# Fitting a helical minibinder to a PaaI family thioesterase

This site on a bacterial PaaI family thioesterase poses a mixed chemical problem. Hydrophobic side chains lie among amides and charges, beside a strand with backbone groups available for hydrogen bonding. A binder has to cover the greasy surface while accommodating the polar groups around it.

Target sequence: MEHVPANFEAIAPAAEEQIKNIIKQAPYPKFLGLYFEEVRKDYARMRLPYRPELNQPAGIVHGGALASLIDTAVVGAIFSNVGETFPKRIVTIDMHIHYMGAVTEKDVICHASVRRRGRSIVFLQTEAVDEDGKAVAHGELSYMLQA

Starting 94-residue minibinder: ELSLKEKIERAFNIAKEIFYEELEKEKDKYPGDLDDEEMEEFIDELQEAAMEAIDSAPIDESIKKFAKNSVKMMFALQDPDTYRYMLEEYKRRR

In silico complex, binder last:
């Protein structure tokens, strides 16, 4: 529960569905099987479904797959509250990930939320948990919004 | 009548088709000759052309709105170097 954000305002159903669809159609997230379960104002929840191909040699889900989950999940939180004027581009400035627990043959769920939304820079935090709620990783990210 | 999800999926596919059609019209611009500022202008022109093509398409207005939003999100998520690669790859296959 403490890894799940409490209350975020709903966004328009069409906006939520558009964000879900754009990621569903994106080649790399699609290759990984990433999909949004929920998008709310300044929040998104994304699932990385387990597949053996995600494993490092020792049979633990690869840290690179977790990083991809985290970096993709924040896109939903960013687009959830851009209004009618979309930025020309969004660009990762920094991504800091603390890996806190191994994942074996389980889905991973990333909760991404906006910590601060400036005019040009969005600061985000993420909590990744396995499907049993065990802490897997924490991320802190910043993104540039280019007009 | 299409569901909301189906309308959004159809709108995305339309936006994607129009994007590649407009990219095809611009294939003669050689990315290696464009500096970063010129490349940004090319990308802006491509987006504007896609928006105009959506506006002229014989499709429902709600589909047009979703398609235009899809184009904006697609462009926001793309690295400018992706367009350079696409144009180089396209020229190689001719």
């Amino acid at each position: 529960m403490e890894h799940v954000p409490a209350n975020f305002e709903a966004i328009a159903p069409a906006a939520e569905e558009q964000i879900k669809n754009i990621i569903k159609q994106a080649p790399y997230p699609k290759f990984l099987g990433l999909y949004f379960e929920e998008v709310r104002k300044d929040y998104a929840r994304m699932r990385l479904p387990y597949r053996p191909e995600l494993n490092q040699p020792a049979g633990i889900v690869h840290g690179g797959a977790l990083a991809s989950l985290i970096d993709t999940a924040v896109v939903g939180a960013i687009f959830s509250n851009v209004g009618e004027t979309f930025p020309k581009r969004i660009v990762t400035i920094d991504m800091h990930i603390h890996y806190m627990g191994a994942v074996t043959e389980k889905d991973v769920i990333c909760h991404a939320s906006v910590r601060r939304r400036g005019r040009s820079i969005v600061f985000l935090q993420t909590e990744a948990v396995d499907e049993d709620g065990k802490a897997v990783a924490h991320g802190e990210l910043s993104y540039m919004l280019q007009a | 009548e299409l569901s909301l999800k189906e309308k959004i999926e159809r709108a995305f596919n339309i936006a994607k088709e129009i994007f590649y059609e407009e990219l095809e019209k611009e294939k003669d611009k050689y990315p290696g000759d464009l500096d970063d500022e010129e490349m940004e202008e090319f990308i802006d022109e491509l987006q504007e052309a896609a928006m105009e093509a959506i506006d002229s398409a014989p499709i429902d207005e709600s589909i047009k709105k979703f398609a235009k939003n899809s184009v904006k999100m697609m462009f926001a998520l793309q690295d400018p170097d992706t367009y350079r690669y696409m144009l180089e790859e396209y020229k190689r296959r001719r």

All structures and binding effects here are computed, not measured. Each variant is built on the baseline, the best design so far, and compared with it.

## Leu4Gln

Binder Leu4, in the first helix, rests against target Pro13 and Ala14. Replacing it with glutamine is predicted to leave binding about the same, so the baseline stays. Gln4 touches only Ala14, suggesting that the Pro13 contact is dispensable.

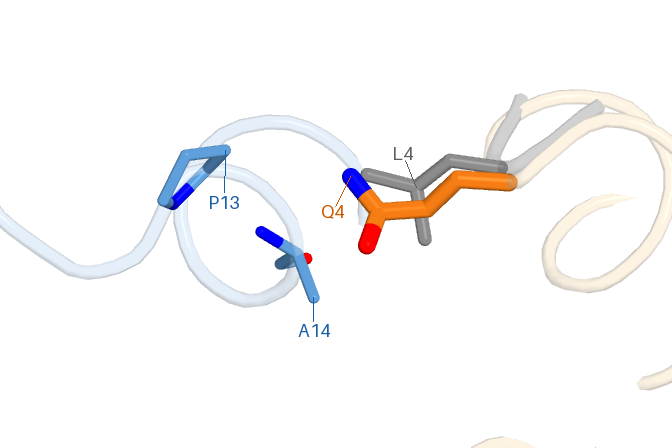
Leu4Gln beside target Pro13 and Ala14, with the old side chain gray, the new one orange and target residues blue. Dashes in these pictures mark polar contacts in a single prediction; a bond that most other predictions lack is treated as absent in the text.

## Leu4Lys

The same leucine over target Pro13 and Ala14 now becomes lysine. The calculation disfavors this mutation. Lys4 keeps only Ala14, just as glutamine does, so losing Pro13 cannot be the whole explanation. A positive charge may suit this small nonpolar patch poorly.

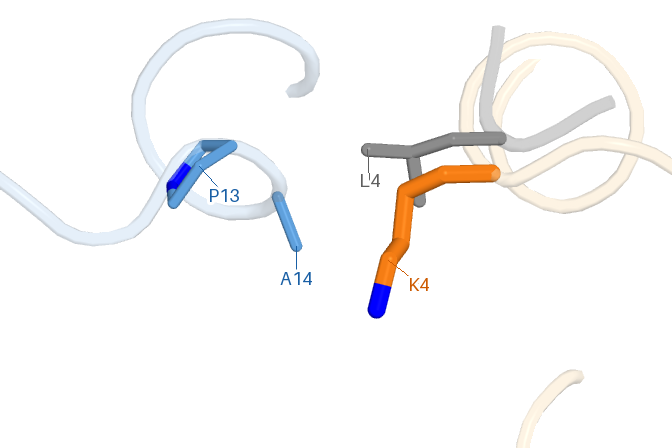
Leu4Lys with target Pro13 and Ala14.

## Phe12Leu/Ser70His/Lys72Gln

Binder Phe12 covers target Ile22 and Gln25. In the third helix, Ser70 grazes target Gln18 and Ile22, and Lys72 lies against target Phe86. Together, the mutations are predicted to impair binding.

Leu12 retains only Gln25, His70 hydrogen-bonds to Gln18 and touches Asn21, and Gln72 stays on Phe86. Among other losses, the salt bridge from binder Glu9 to target Lys24 disappears. A smaller residue at 12 and a bulkier one at 70 may unsettle the first helix, though their effects cannot be separated.

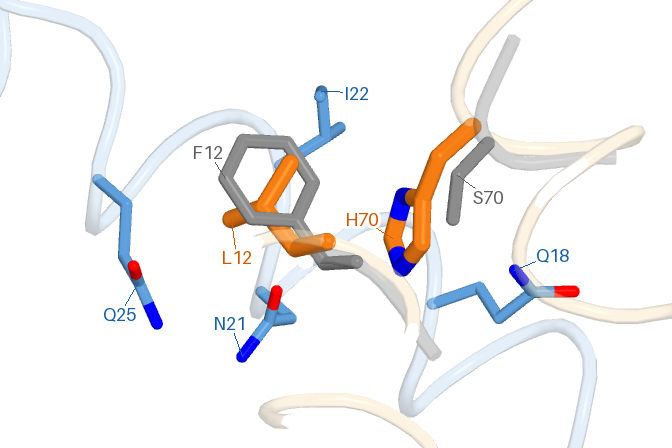
Phe12Leu and Ser70His with target Gln18, Asn21, Ile22 and Gln25.

## Phe12Tyr

This mutation adds a hydroxyl to the binder ring that covers target Ile22 and Gln25. Predicted binding is essentially unchanged, and phenylalanine stays. Tyr12 keeps both contacts, so the shared ring probably does the work. A backbone hydrogen bond appears between binder Gln78 and target Arg89, without evident benefit.

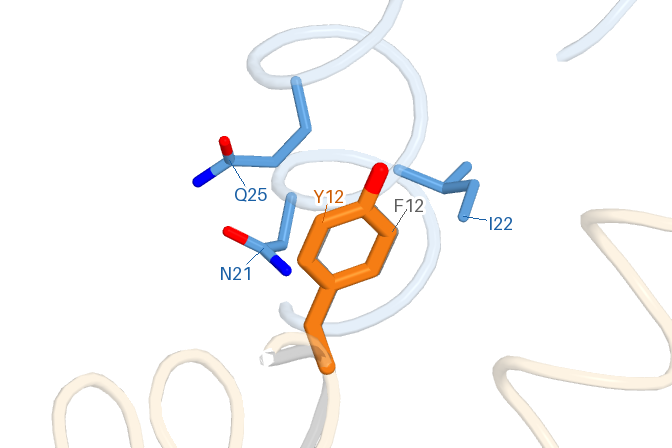
Phe12Tyr with target Asn21, Ile22 and Gln25.

## Glu48Lys

Binder Glu48, in the second helix, has no lasting contact with the target. Reversing its charge is expected to enhance affinity, and this variant becomes the baseline.

Lys48 makes no steady contact either. Elsewhere, binder Met73 gains target Ile19, and binder Asn69 shifts its packing from target Phe86 to Gln18. The effect is presumably indirect, perhaps through charge balance on an acid-rich helix, but the contacts do not establish a cause.

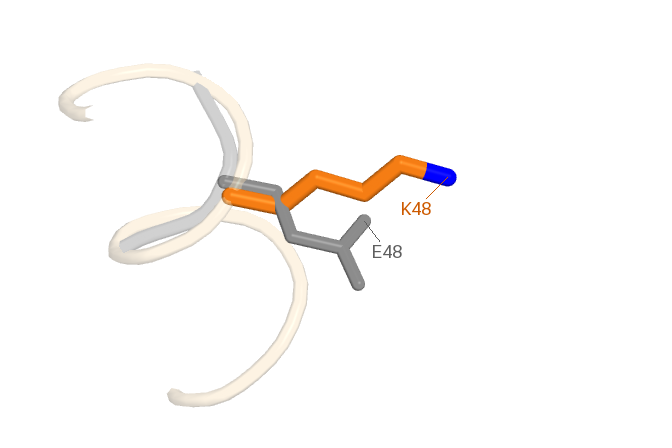
Glu48Lys, with no target residue close enough to draw.

## Phe66Tyr/Phe75Arg/Pro80Leu

Binder Phe66 lies against target Ala14 and Gln18, with a backbone hydrogen bond to the latter. Binder Phe75 only brushes target Lys88, and Pro80, in the fourth helix, meets target Arg89. The calculation favors the combination, which is carried forward as the baseline.

Tyr66 and Leu80 preserve their predecessors' contacts. Arg75 lies along Lys88 and makes a backbone hydrogen bond with Arg89, despite bringing positive charge near both. The Gln78 backbone bond to Arg89 also appears. A closer fit along the target strand may outweigh the repulsion, but no single mutation can take the credit.

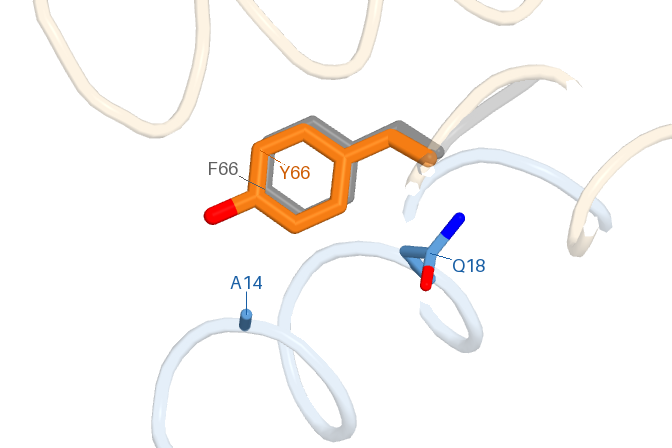
Phe66Tyr with target Ala14 and Gln18.

## Phe12Tyr/Glu40Asp/Met86Leu

Binder Phe12 sits on target Ile22 and Gln25, Glu40 forms a salt bridge with target Arg89, and binder Met86 has no steady target partner. The calculation is indifferent to these mutations, and none is kept. Tyr12 holds the same contacts, and the shorter Asp40 still reaches Arg89, suggesting that either acid can serve. The Gln78 backbone bond is lost at no apparent net cost.

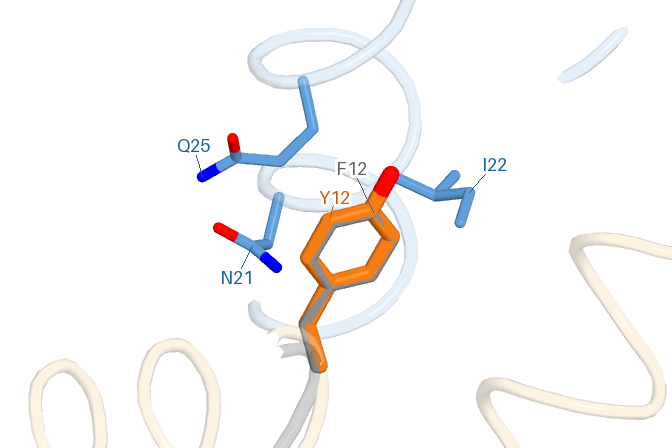
Phe12Tyr with target Asn21, Ile22 and Gln25.

## Leu77Ala

Binder Leu77, at the end of the third helix, nestles among target Ile22, Val75, Phe79 and Ile90. Trimming it to alanine is expected to reduce affinity. Ala77 reaches only Phe79, and a new contact from binder Met74 to Ile22 does not compensate. The likely cause is an underfilled hydrophobic pocket, which a methyl group is too small to span.

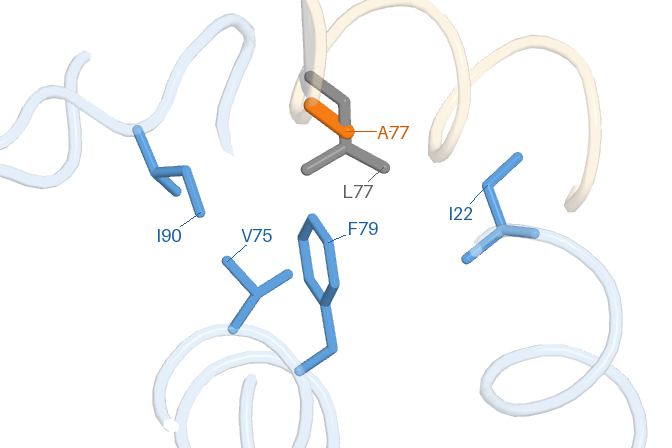
Leu77Ala with target Ile22, Val75, Phe79 and Ile90.

## Glu1Gly/Phe12Tyr/Glu22Gln

Binder Glu1 and Glu22 make no steady target contacts, while Phe12 covers target Ile22 and Gln25. This variant is expected neither to help nor to hurt, and the baseline stands. Gly1 and Gln22 remain unengaged and Tyr12 keeps the ring's contacts, so removing these two acids seems to matter little.

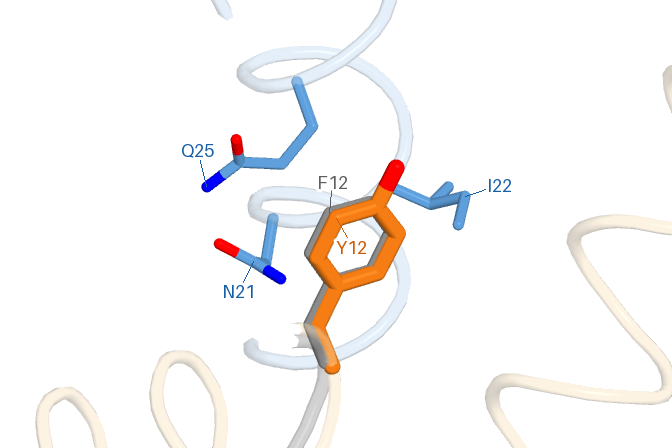
Phe12Tyr near target Asn21, Ile22 and Gln25.

## Phe12Tyr/Lys27Ser/Asp79Ser

The mutation of the ring over target Ile22 and Gln25 is now joined by changes at binder Lys27, which lacks a target partner, and binder Asp79, which skims target Arg89 from a loop. Predicted binding holds level, and nothing is adopted. Contacts at these positions are unchanged, suggesting that Asp79 is not an important charge partner for Arg89.

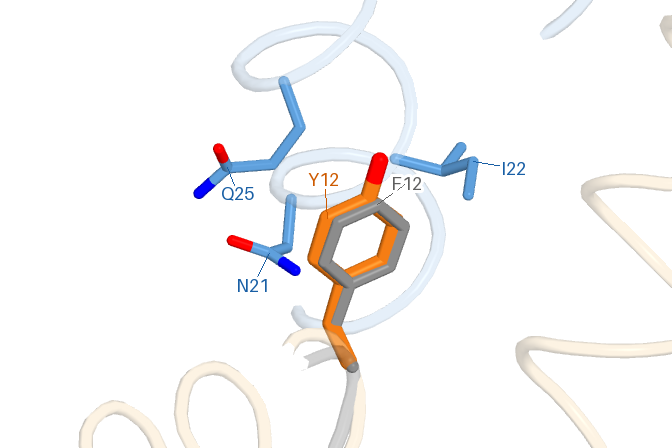
Phe12Tyr alongside target Asn21, Ile22 and Gln25.

## Gly32Pro

Binder Gly32 lies in the loop after the first helix, with no steady hold on the target. Proline makes no appreciable difference to the calculation, so glycine remains. Pro32 also stays off the interface, and the loop apparently tolerates its restricted backbone.

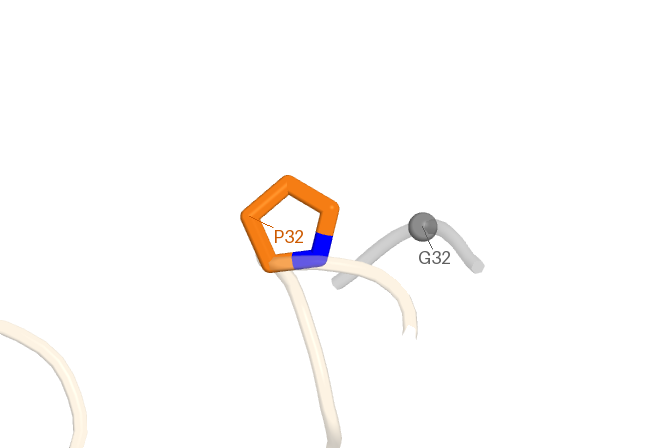
Gly32Pro, with the old binder laid onto the new pose and no target residue close enough to draw.

## Lys72Asn/Ala76Val/Leu77Ala

Binder Lys72 touches target Phe86, and Leu77 fills the pocket of target Ile22, Val75, Phe79 and Ile90. Binder Ala76 meets target Phe79 and forms backbone-to-backbone hydrogen bonds with Lys88 and Ile90. The combination is predicted to impair binding.

Asn72 bonds to the Phe86 backbone and touches Pro87 and Lys88. Val76 contacts Phe79, Arg89 and Ile90 but loses the backbone pairing, while Ala77 loses steady contact altogether. New polar links, including a salt bridge from binder Lys65 to target Glu84, do not make up the deficit. Leu77Ala is disfavored alone and probably contributes. The branched valine may also crowd the strand, but that effect is not isolated.

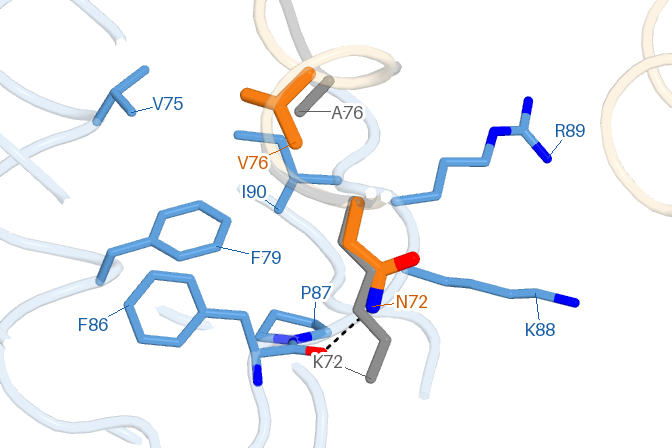
Ala76Val and Lys72Asn with target Val75, Phe79 and Phe86 through Ile90, the old binder laid onto the new pose.

## Glu40Met/Gln78Glu/Tyr83Thr

All these binder residues face target Arg89: Glu40 through a salt bridge, Gln78 through a backbone hydrogen bond and Tyr83 through a glancing contact. Mutating them together is expected to hurt.

Met40 touches Arg89 but cannot pair with its charge, Glu78 only grazes it, and Thr83 falls away. Binder Ala76 also loses its backbone bond to target Lys88. The missing salt bridge is a plausible cause, since the variant with Asp40 keeps it and holds level, but the other mutations may contribute.

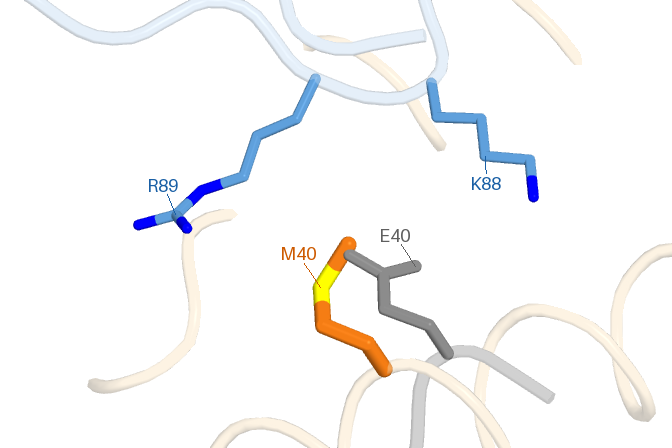
Glu40Met with target Lys88 and Arg89.

## Leu4Tyr

Binder Leu4, over target Pro13 and Ala14, is exchanged for an aromatic residue. Tyrosine is disfavored by the calculation. It retains both contacts, so they do not explain the result. With glutamine tolerated and lysine disfavored, this position may prefer an uncharged side chain of moderate size.

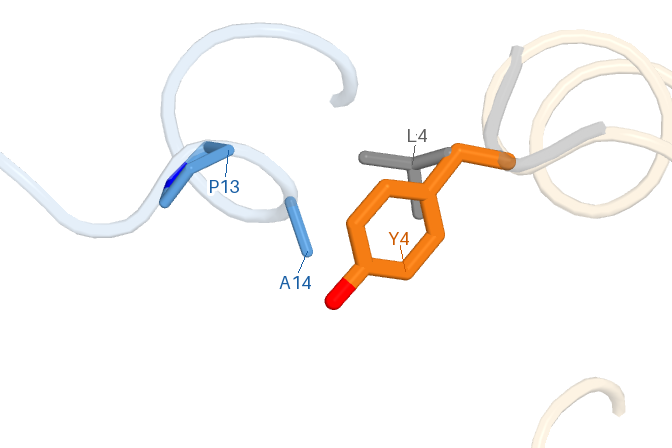
Leu4Tyr with target Pro13 and Ala14.

## Glu24Ala

Binder Glu24, in the first helix, has no steady target contact. Alanine leaves expected affinity about where it is and is not retained. Ala24 likewise stays clear of the target, and a new contact between binder Ala76 and target Phe86 brings no evident gain.

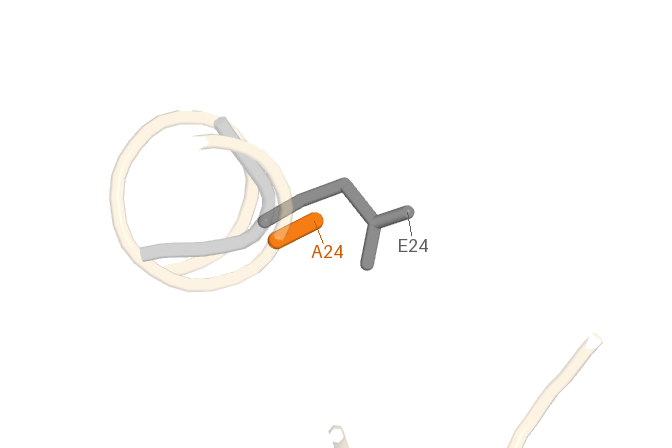
Glu24Ala, with no target residue close enough to draw.

## What this target wants

The best design carries Glu48Lys/Phe66Tyr/Phe75Arg/Pro80Leu. The calculation favors it over the start by a large margin and models its interface with confidence.

Final sequence: ELSLKEKIERAFNIAKEIFYEELEKEKDKYPGDLDDEEMEEFIDELQKAAMEAIDSAPIDESIKKYAKNSVKMMRALQDLDTYRYMLEEYKRRR

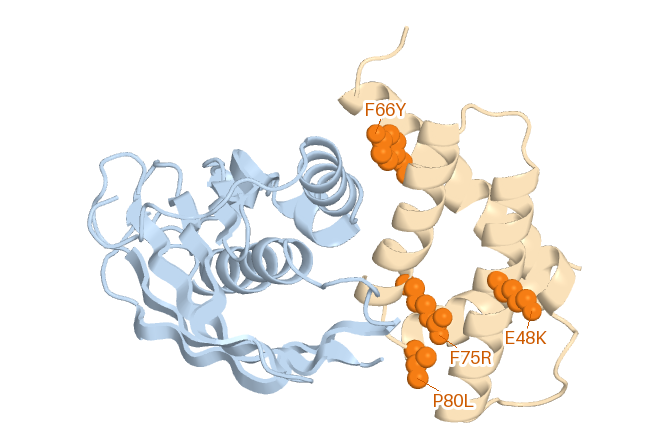
The final complex, with the target pale blue, the binder pale orange and side chains that differ from the start as orange spheres.

The predictions favor a hydrophobic center, with binder Leu77 filling the pocket of target Ile22, Val75, Phe79 and Ile90. Binder Met73 and Ile8, though never varied, extend the modelled packing along the target helix bearing Gln18. Either phenylalanine or tyrosine suits binder position 12, over target Ile22 and Gln25.

Along the target strand, the favored arrangement keeps a small Ala76 with its backbone paired to Lys88 and Ile90. Binder acids meet the target's basic residues: glutamate or aspartate at 40 with Arg89, Asp44 with Lys88, and Glu9 with Lys24 on the helix. Binder Lys48 is favored without steady contact, while Tyr66, Arg75 and Leu80 are supported only as a set.

The predictions argue against alanine at binder position 77 and lysine or tyrosine at 4. Less directly, they caution against combinations that remove the acid at 40, disrupt the backbone pairing at 76, or shrink position 12 while enlarging 70.